User: The target is a ThiamineS protein from Eubacteriales, possibly just one domain of it, and the binder is an antibody Fv.

Target sequence: MQIKIKVTGLLTEYFPVGKGILPLHIEKPLTIKEILKLIPLSHELVMTVLVNGQRQDLSYIPPDEAEIVLISPLAGG

Starting Fv: VH: EVQLVQSGAEVKKPGSSVKVSCKASGGSFRKYQYSWVRQAPGQGLEWMGAIFLILESENYAQKFQGRVTITADESTSTAYMELSSLRSEDTAVYYCARARKLNSPFEYWGQGTLVTVSS VL: NFMLTQPHSVSESPGKTVTISCTRSSGNIGDYYVQWYQQRPGSAPTTVIYEDTKRPSGVPDRFSGSIDSSSNSASLTISGLKTEDEADYYCQSYESNYATIIFGGGTKLTVL

Modelled complex:
Amino acid sequence: MQIKIKVTGLLTEYFPVGKGILPLHIEKPLTIKEILKLIPLSHELVMTVLVNGQRQDLSYIPPDEAEIVLISPLAGG
Amino acid sequence: EVQLVQSGAEVKKPGSSVKVSCKASGGSFRKYQYSWVRQAPGQGLEWMGAIFLILESENYAQKFQGRVTITADESTSTAYMELSSLRSEDTAVYYCARARKLNSPFEYWGQGTLVTVSS
Amino acid sequence: NFMLTQPHSVSESPGKTVTISCTRSSGNIGDYYVQWYQQRPGSAPTTVIYEDTKRPSGVPDRFSGSIDSSSNSASLTISGLKTEDEADYYCQSYESNYATIIFGGGTKLTVL
Repeated sequence: MQIKIKVTGLLTEYFPVGKGILPLHIEKPLTIKEILKLIPLSHELVMTVLVNGQRQDLSYIPPDEAEIVLISPLAGG
Repeated sequence: EVQLVQSGAEVKKPGSSVKVSCKASGGSFRKYQYSWVRQAPGQGLEWMGAIFLILESENYAQKFQGRVTITADESTSTAYMELSSLRSEDTAVYYCARARKLNSPFEYWGQGTLVTVSS
Repeated sequence: NFMLTQPHSVSESPGKTVTISCTRSSGNIGDYYVQWYQQRPGSAPTTVIYEDTKRPSGVPDRFSGSIDSSSNSASLTISGLKTEDEADYYCQSYESNYATIIFGGGTKLTVL
């Protein structure tokens, strides 16, 4: 199954903006917390997660083709 | 200007460990990705893993998972790579390399550290 | 993981053009940036192409990069070959997570 991860805020300075959404192929349904372990980002840096526009917690299991938006705190520096 | 200065060459016995250092100049150490890339004599480049402090992430090539540990000391702007259970196949030049962000090139490379593993 | 396959060696005469291929075994080559490095004996690699097609400052415009989605490959093209271009060349790209970095096997370019 395939998921799309989009980063926002200060995370955009460290993730590729020229290729857009980060497509992630997973073999089975996973929680948001498990999905975040597959990318080079500590889940502790994620303030809010939107799945298909809806706020979800780290235990949520997104469906196939879900768009996941990661919102970081605006802490400077 | 940015420089990556690595520790000196080492000769090791099989079964031991080696720890190579990479001191970065130029500031903002935590905002860059530092990778370790090795090259056996006459062979190609092989990525081992990376640390990215501002993202609080460490990632390793599957081949090295369990044998390699990458750490950093932000106060000294120094990245480290430790490879355990050394074998003769681990004889290589070990490079540190810096990238500005994910999906970006290695713009700066250390001078390389020769590690020789001999029986 | 995927592989990036390059020819082991290529050769061509001064003034001519050479193309070095880099074929991705799985996933789409166009979904991730391809970087190209030049390495001379005894030296660390240097970037000659980044982000598929871009040249760093100081790299001559006779170096160019391209992506071919139909063959799932990237190419480094060097026109107007000079003897100083004799080196090993590596392509490099990424897994879907951008955390795992893979190099091609490398290509030895001989300028005869």

Where does the antibody sit?

Reply: It covers the target's Y14, F15 and P16, the nearby K19 and L22, and a stretch from L38 to L45. Target residues carry no prefix, while H: and L: mark the antibody's heavy and light chains, numbered sequentially rather than by an antibody scheme. All structures and shifts in binding here come from computation, not measurement.

User: In the first round, is binding impaired by L:Y32W?

Reply: No, it is predicted to be preserved. This CDR-L1 tyrosine only grazes K19 and P23, and the larger tryptophan does the same. The starting design remains the reference, the best so far, on which each new change is made and judged.

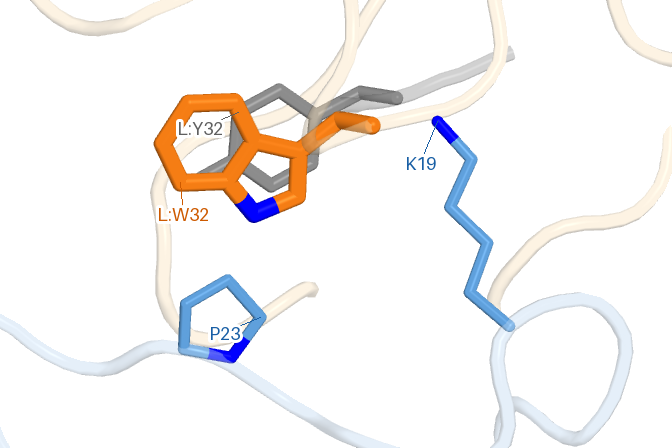
L:Y32W beside K19 and P23, with the old side chain gray, the new one orange and target residues blue. Each close-up shows one of several predicted models, with close polar atoms joined by dashes; the text counts only contacts that most of the models share.

User: Should H:S57R be avoided?

Reply: Yes, predicted binding drops. The small CDR-H2 serine rests against P40, whereas the arginine cannot be placed with confidence. A long, charged side chain may be hard to accommodate there, and the serine stays.

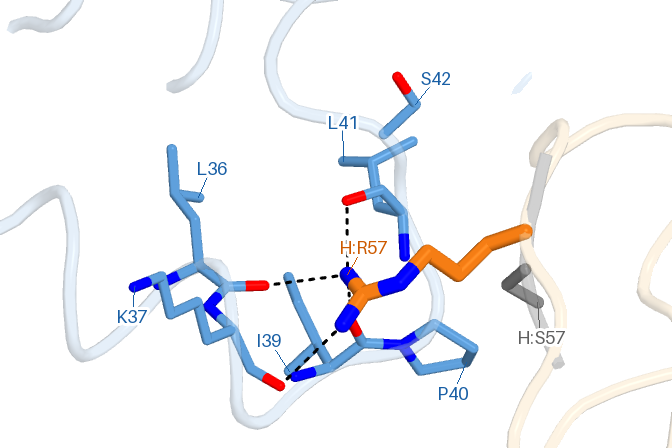
H:S57R with the target's I39, P40, L41 and S42.

User: Does the variant with H:E56R and L:S96L hold on to the target more tightly?

Reply: Seemingly yes, with a far tighter modelled grip. In CDR-H2, the glutamate touches L45 but sits near the like-charged E44. Arginine forms a salt bridge with E44 and lies against S42 and L45. In CDR-L3, the serine merely brushes L22, P23 and L24, while leucine nestles among the nonpolar I5, F15, L22, I39 and P40.

Other contacts shift too: H:K101 gains a hydrogen bond to the T12 backbone, and L:Y98 leaves P16 and L22. Charge pairing and hydrophobic burial plausibly both help, but their shares cannot be separated. Both changes enter the reference.

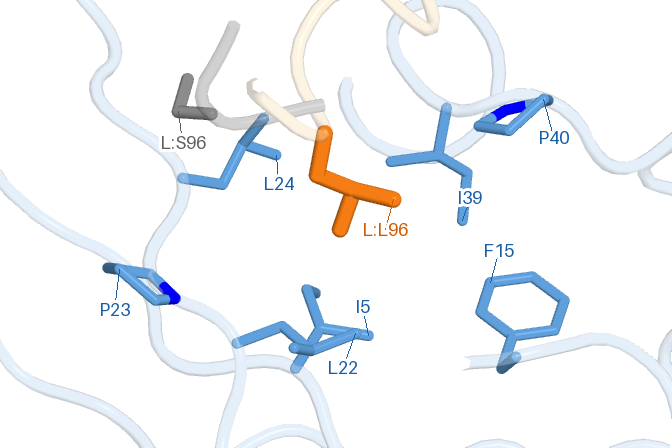
L:S96L among the target's I5, F15, L22, I39 and P40.

User: Does H:R100K together with L:Y32W make this a better binder?

Reply: No, a worse one by prediction, so neither is kept. In CDR-H3, arginine skims E13 and Y14, and lysine skims only Y14. In the current reference, L:Y32 leans on P23 and hydrogen-bonds to its backbone. Tryptophan trades both for contact with L22, and L:Y33 loses P16. The missing hydrogen bond may matter, though either change could be responsible.

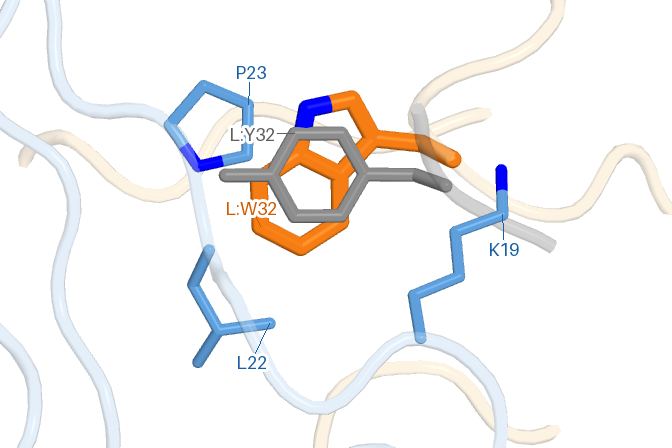
L:Y32W near the target's K19, L22 and P23.

User: In short, what is the expected effect of L:D52W?

Reply: It is expected to diminish binding. The CDR-L2 aspartate forms a salt bridge with K19, while tryptophan finds no lasting contact. The hydrogen bond from the L:G30 backbone to K19 is among the other losses. The negative charge probably helps hold that lysine in place, and it is retained.

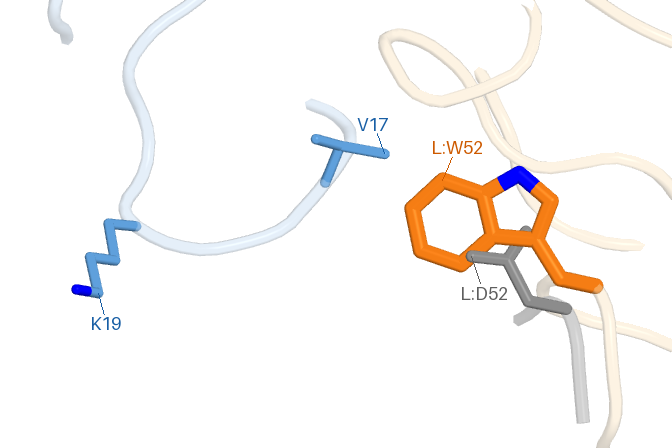
L:D52W with the target's V17 and K19.

User: Would the L:D31Y variant outcompete the reference for the target?

Reply: No, it is predicted to lose, so the aspartate stays. Both side chains touch P23 from CDR-L1, and the contacts do not explain the difference.

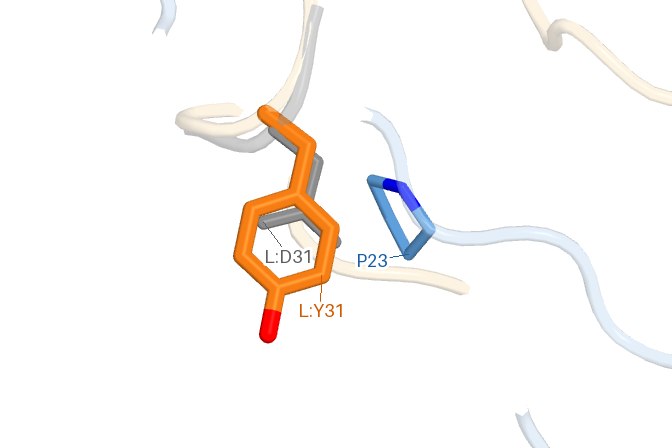
L:D31Y next to the target's P23.

User: Is binding impaired by L:Y32W alone, on the current reference?

Reply: Yes, it is computed to be impaired. Tryptophan touches L22 and P23, and its backbone bonds to K19, but tyrosine's hydrogen bond to the P23 backbone is gone. L:Y33 also loses G18, and L:L96 loses I5. The same change is neutral in the first round, where tyrosine hardly engages the target, so the cost seems to arise once there is a bond to lose. Tyrosine stays.

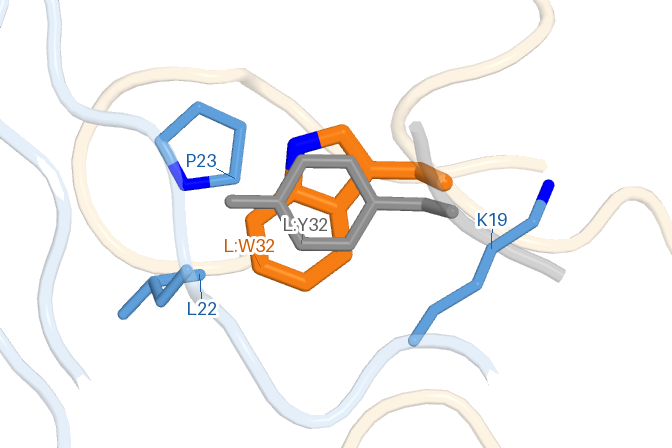
L:Y32W alongside the target's K19, L22 and P23.

User: Should L:L96M be avoided?

Reply: Yes, modelled binding falls. Methionine keeps F15, L22 and I39 and adds L24, but gives up I5 and P40. Branched leucine probably fills this hydrophobic patch better than a flexible, unbranched chain, and it remains in the reference.

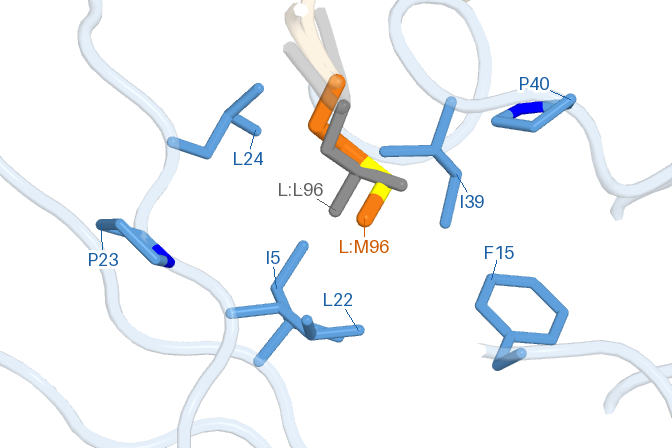
L:L96M amid the target's I5, F15, L22, L24, I39 and P40.

User: Does the variant with H:F29I and L:V34L grip more tightly?

Reply: Seemingly not; its predicted grip loosens, and both changes are dropped. Neither position, in CDR-H1 and CDR-L1 respectively, has a stable target contact before or after. H:K101 gains P16 and loses its bond to T12, which suggests an indirect effect on loop shape, but the cause is unclear.

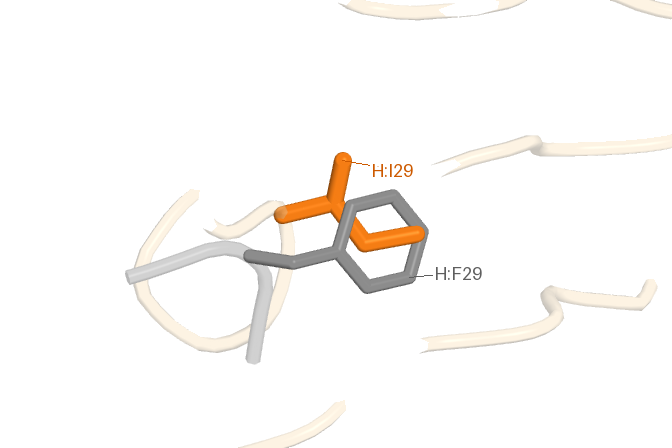
H:F29I, with no target residue close enough to be drawn.

User: Does H:K101W make this a better binder?

Reply: No, it is predicted to be a far worse one. The CDR-H3 lysine lies along E13 and Y14 and bonds to the T12 backbone. Tryptophan keeps E13 and Y14 and adds P16, but lacks that bond. Meanwhile H:R56 loses S42, L:Y33 loses P16 and L:L96 loses P40. The bulky ring may unsettle several loops at once, and the lysine is kept.

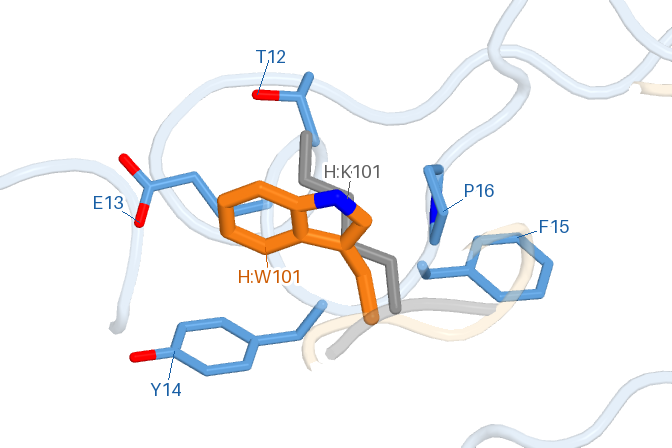
H:K101W with the target's T12, E13, Y14 and P16.

User: What effect is expected from H:F52Y?

Reply: It is expected to weaken binding. The CDR-H2 phenylalanine sits against Y14, whereas tyrosine holds no steady contact. H:L102 also loses F15 and its backbone hydrogen bond with Y14. The added hydroxyl seems to fit poorly and disturb the packing around Y14, so the reference is unchanged.

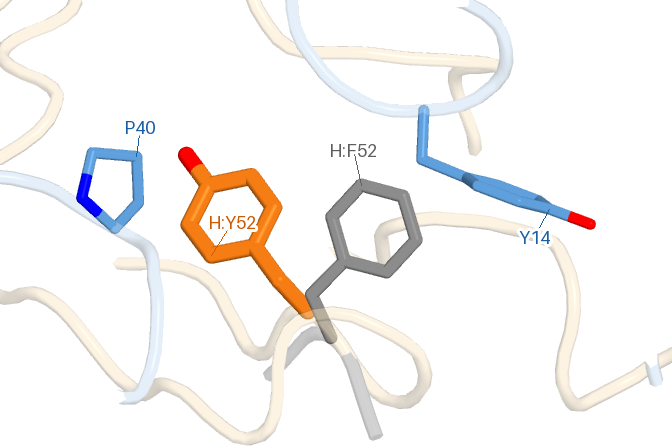
H:F52Y near the target's Y14 and P40.

User: Would the H:Q33E variant outcompete the reference?

Reply: Yes, the prediction is that it would, and it becomes the new reference. Neither glutamine nor glutamate at this CDR-H1 position touches the target consistently, so the contacts offer no explanation, although a longer-range charge effect is possible. H:K101 even loses its bond to T12, suggesting that this bond is dispensable.

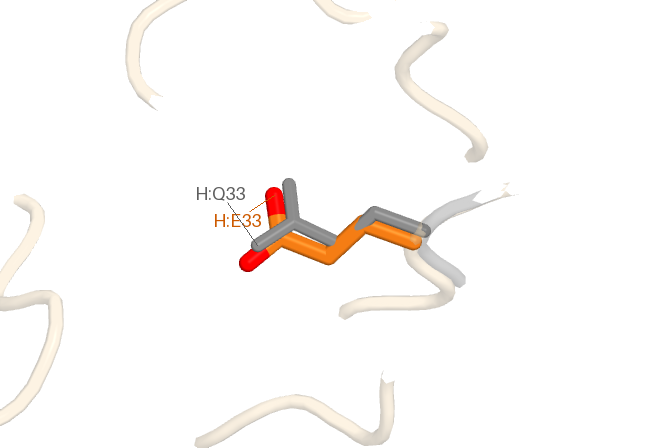
H:Q33E, with no target residue near enough to show.

User: Is binding impaired by H:L102W?

Reply: Yes, and the predicted loss is large. The CDR-H3 leucine fits against Y14, F15 and P40. Tryptophan preserves the backbone hydrogen bond with Y14, but of that packing only P40 remains, and L:L96 shifts from P40 to L24. The space appears to suit leucine better than a broad, rigid ring. Leucine stays.

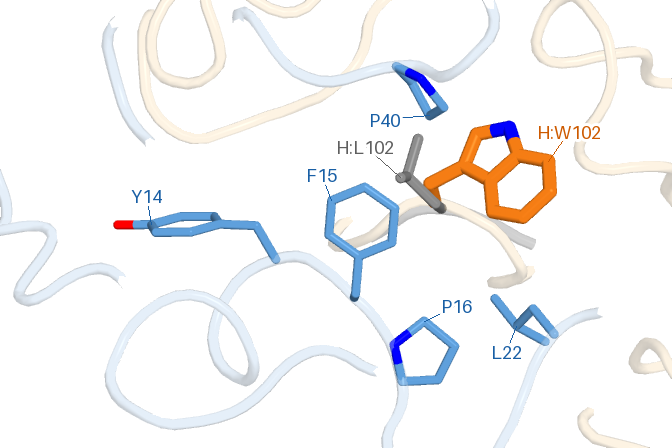
H:L102W among the target's Y14, F15, P16, L22 and P40.

User: Should L:A99G be avoided?

Reply: No, it boosts predicted binding and joins the reference. The CDR-L3 alanine rests on P40, which glycine scarcely reaches. However, H:N59 now meets P40, and L:L96 gains L24 while losing F15. Removing the methyl group, or freeing the backbone, may let the neighbours settle more favorably.

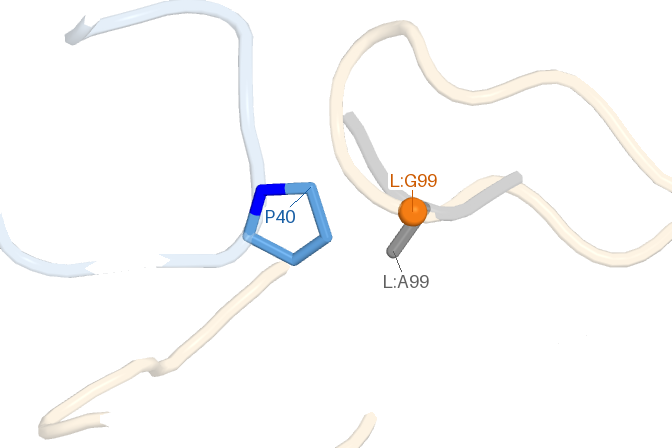
L:A99G beside the target's P40.

User: Does the H:S57I variant hold on more tightly?

Reply: Seemingly not; its modelled grip is far looser. Isoleucine touches L41 as well as serine's partner P40, but H:N59 loses P40. Since arginine also fares badly here, size is a likely problem whether the side chain is charged or nonpolar. The serine is retained.

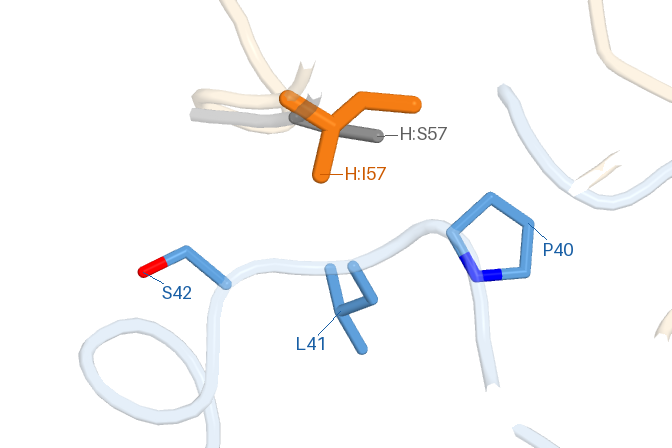
H:S57I with the target's P40, L41 and S42.

User: Does L:Y98M make this a better binder?

Reply: No, it is predicted to be about the same. Both CDR-L3 residues lie against L38 and share a backbone-to-backbone hydrogen bond with it, which presumably needs no particular side chain. Nearby, L:L96 trades L24 for F15 and L:N97 loses a bond to the H25 backbone. The reference keeps its tyrosine.

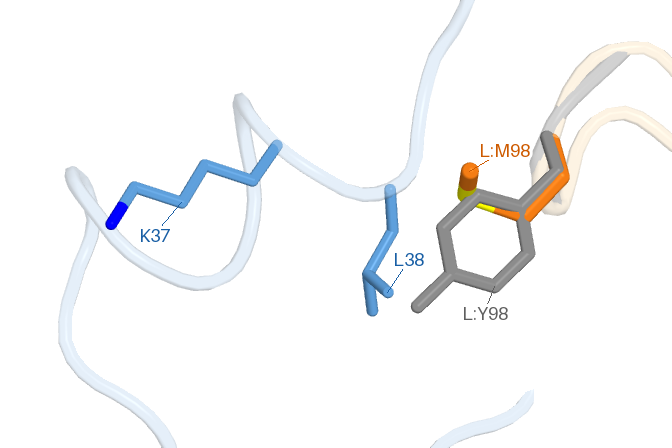
L:Y98M next to the target's K37 and L38.

User: Which design comes out best overall?

Reply: The one carrying H:Q33E, H:E56R, L:S96L and L:A99G. It is predicted to bind far better than the start, and its interface is modelled with confidence.

Final Fv: VH: EVQLVQSGAEVKKPGSSVKVSCKASGGSFRKYEYSWVRQAPGQGLEWMGAIFLILRSENYAQKFQGRVTITADESTSTAYMELSSLRSEDTAVYYCARARKLNSPFEYWGQGTLVTVSS VL: NFMLTQPHSVSESPGKTVTISCTRSSGNIGDYYVQWYQQRPGSAPTTVIYEDTKRPSGVPDRFSGSIDSSSNSASLTISGLKTEDEADYYCQSYELNYGTIIFGGGTKLTVL

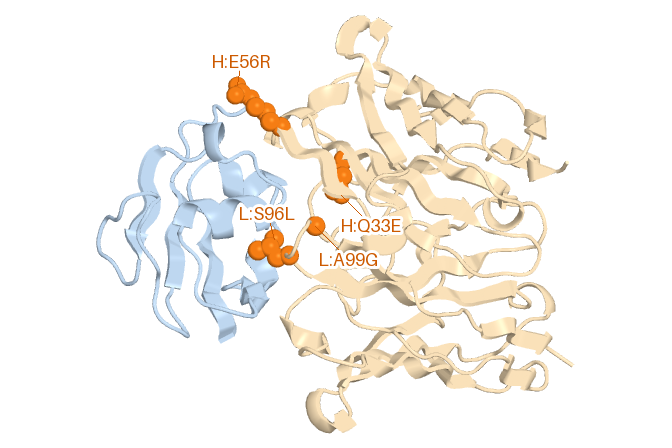
The whole final complex, with the target pale blue, the binder pale orange and the side chains that differ from the start as orange spheres.

User: What does this target want from a binder?

Reply: The predictions favor closely fitted nonpolar side chains at the centre: leucine at L:96 among I5, I39 and P40, leucine at H:102 against F15 and P40, and phenylalanine at H:52 on Y14. Around them they favor opposite charges, with L:D52 facing K19 and H:R56 facing E44, although that arginine's gain is seen only together with L:S96L. They also prefer lysine at H:101 along E13 and Y14, and tyrosine at L:32 where it can bond to the P23 backbone.

Beside P40, small residues do best, namely serine at H:57 and glycine at L:99. H:E33 and L:D31 are favored for reasons the contacts leave open, and L:98 tolerates methionine. The predictions argue against giving up the salt bridge to K19, and most strongly against extra bulk at H:57, H:101 and H:102.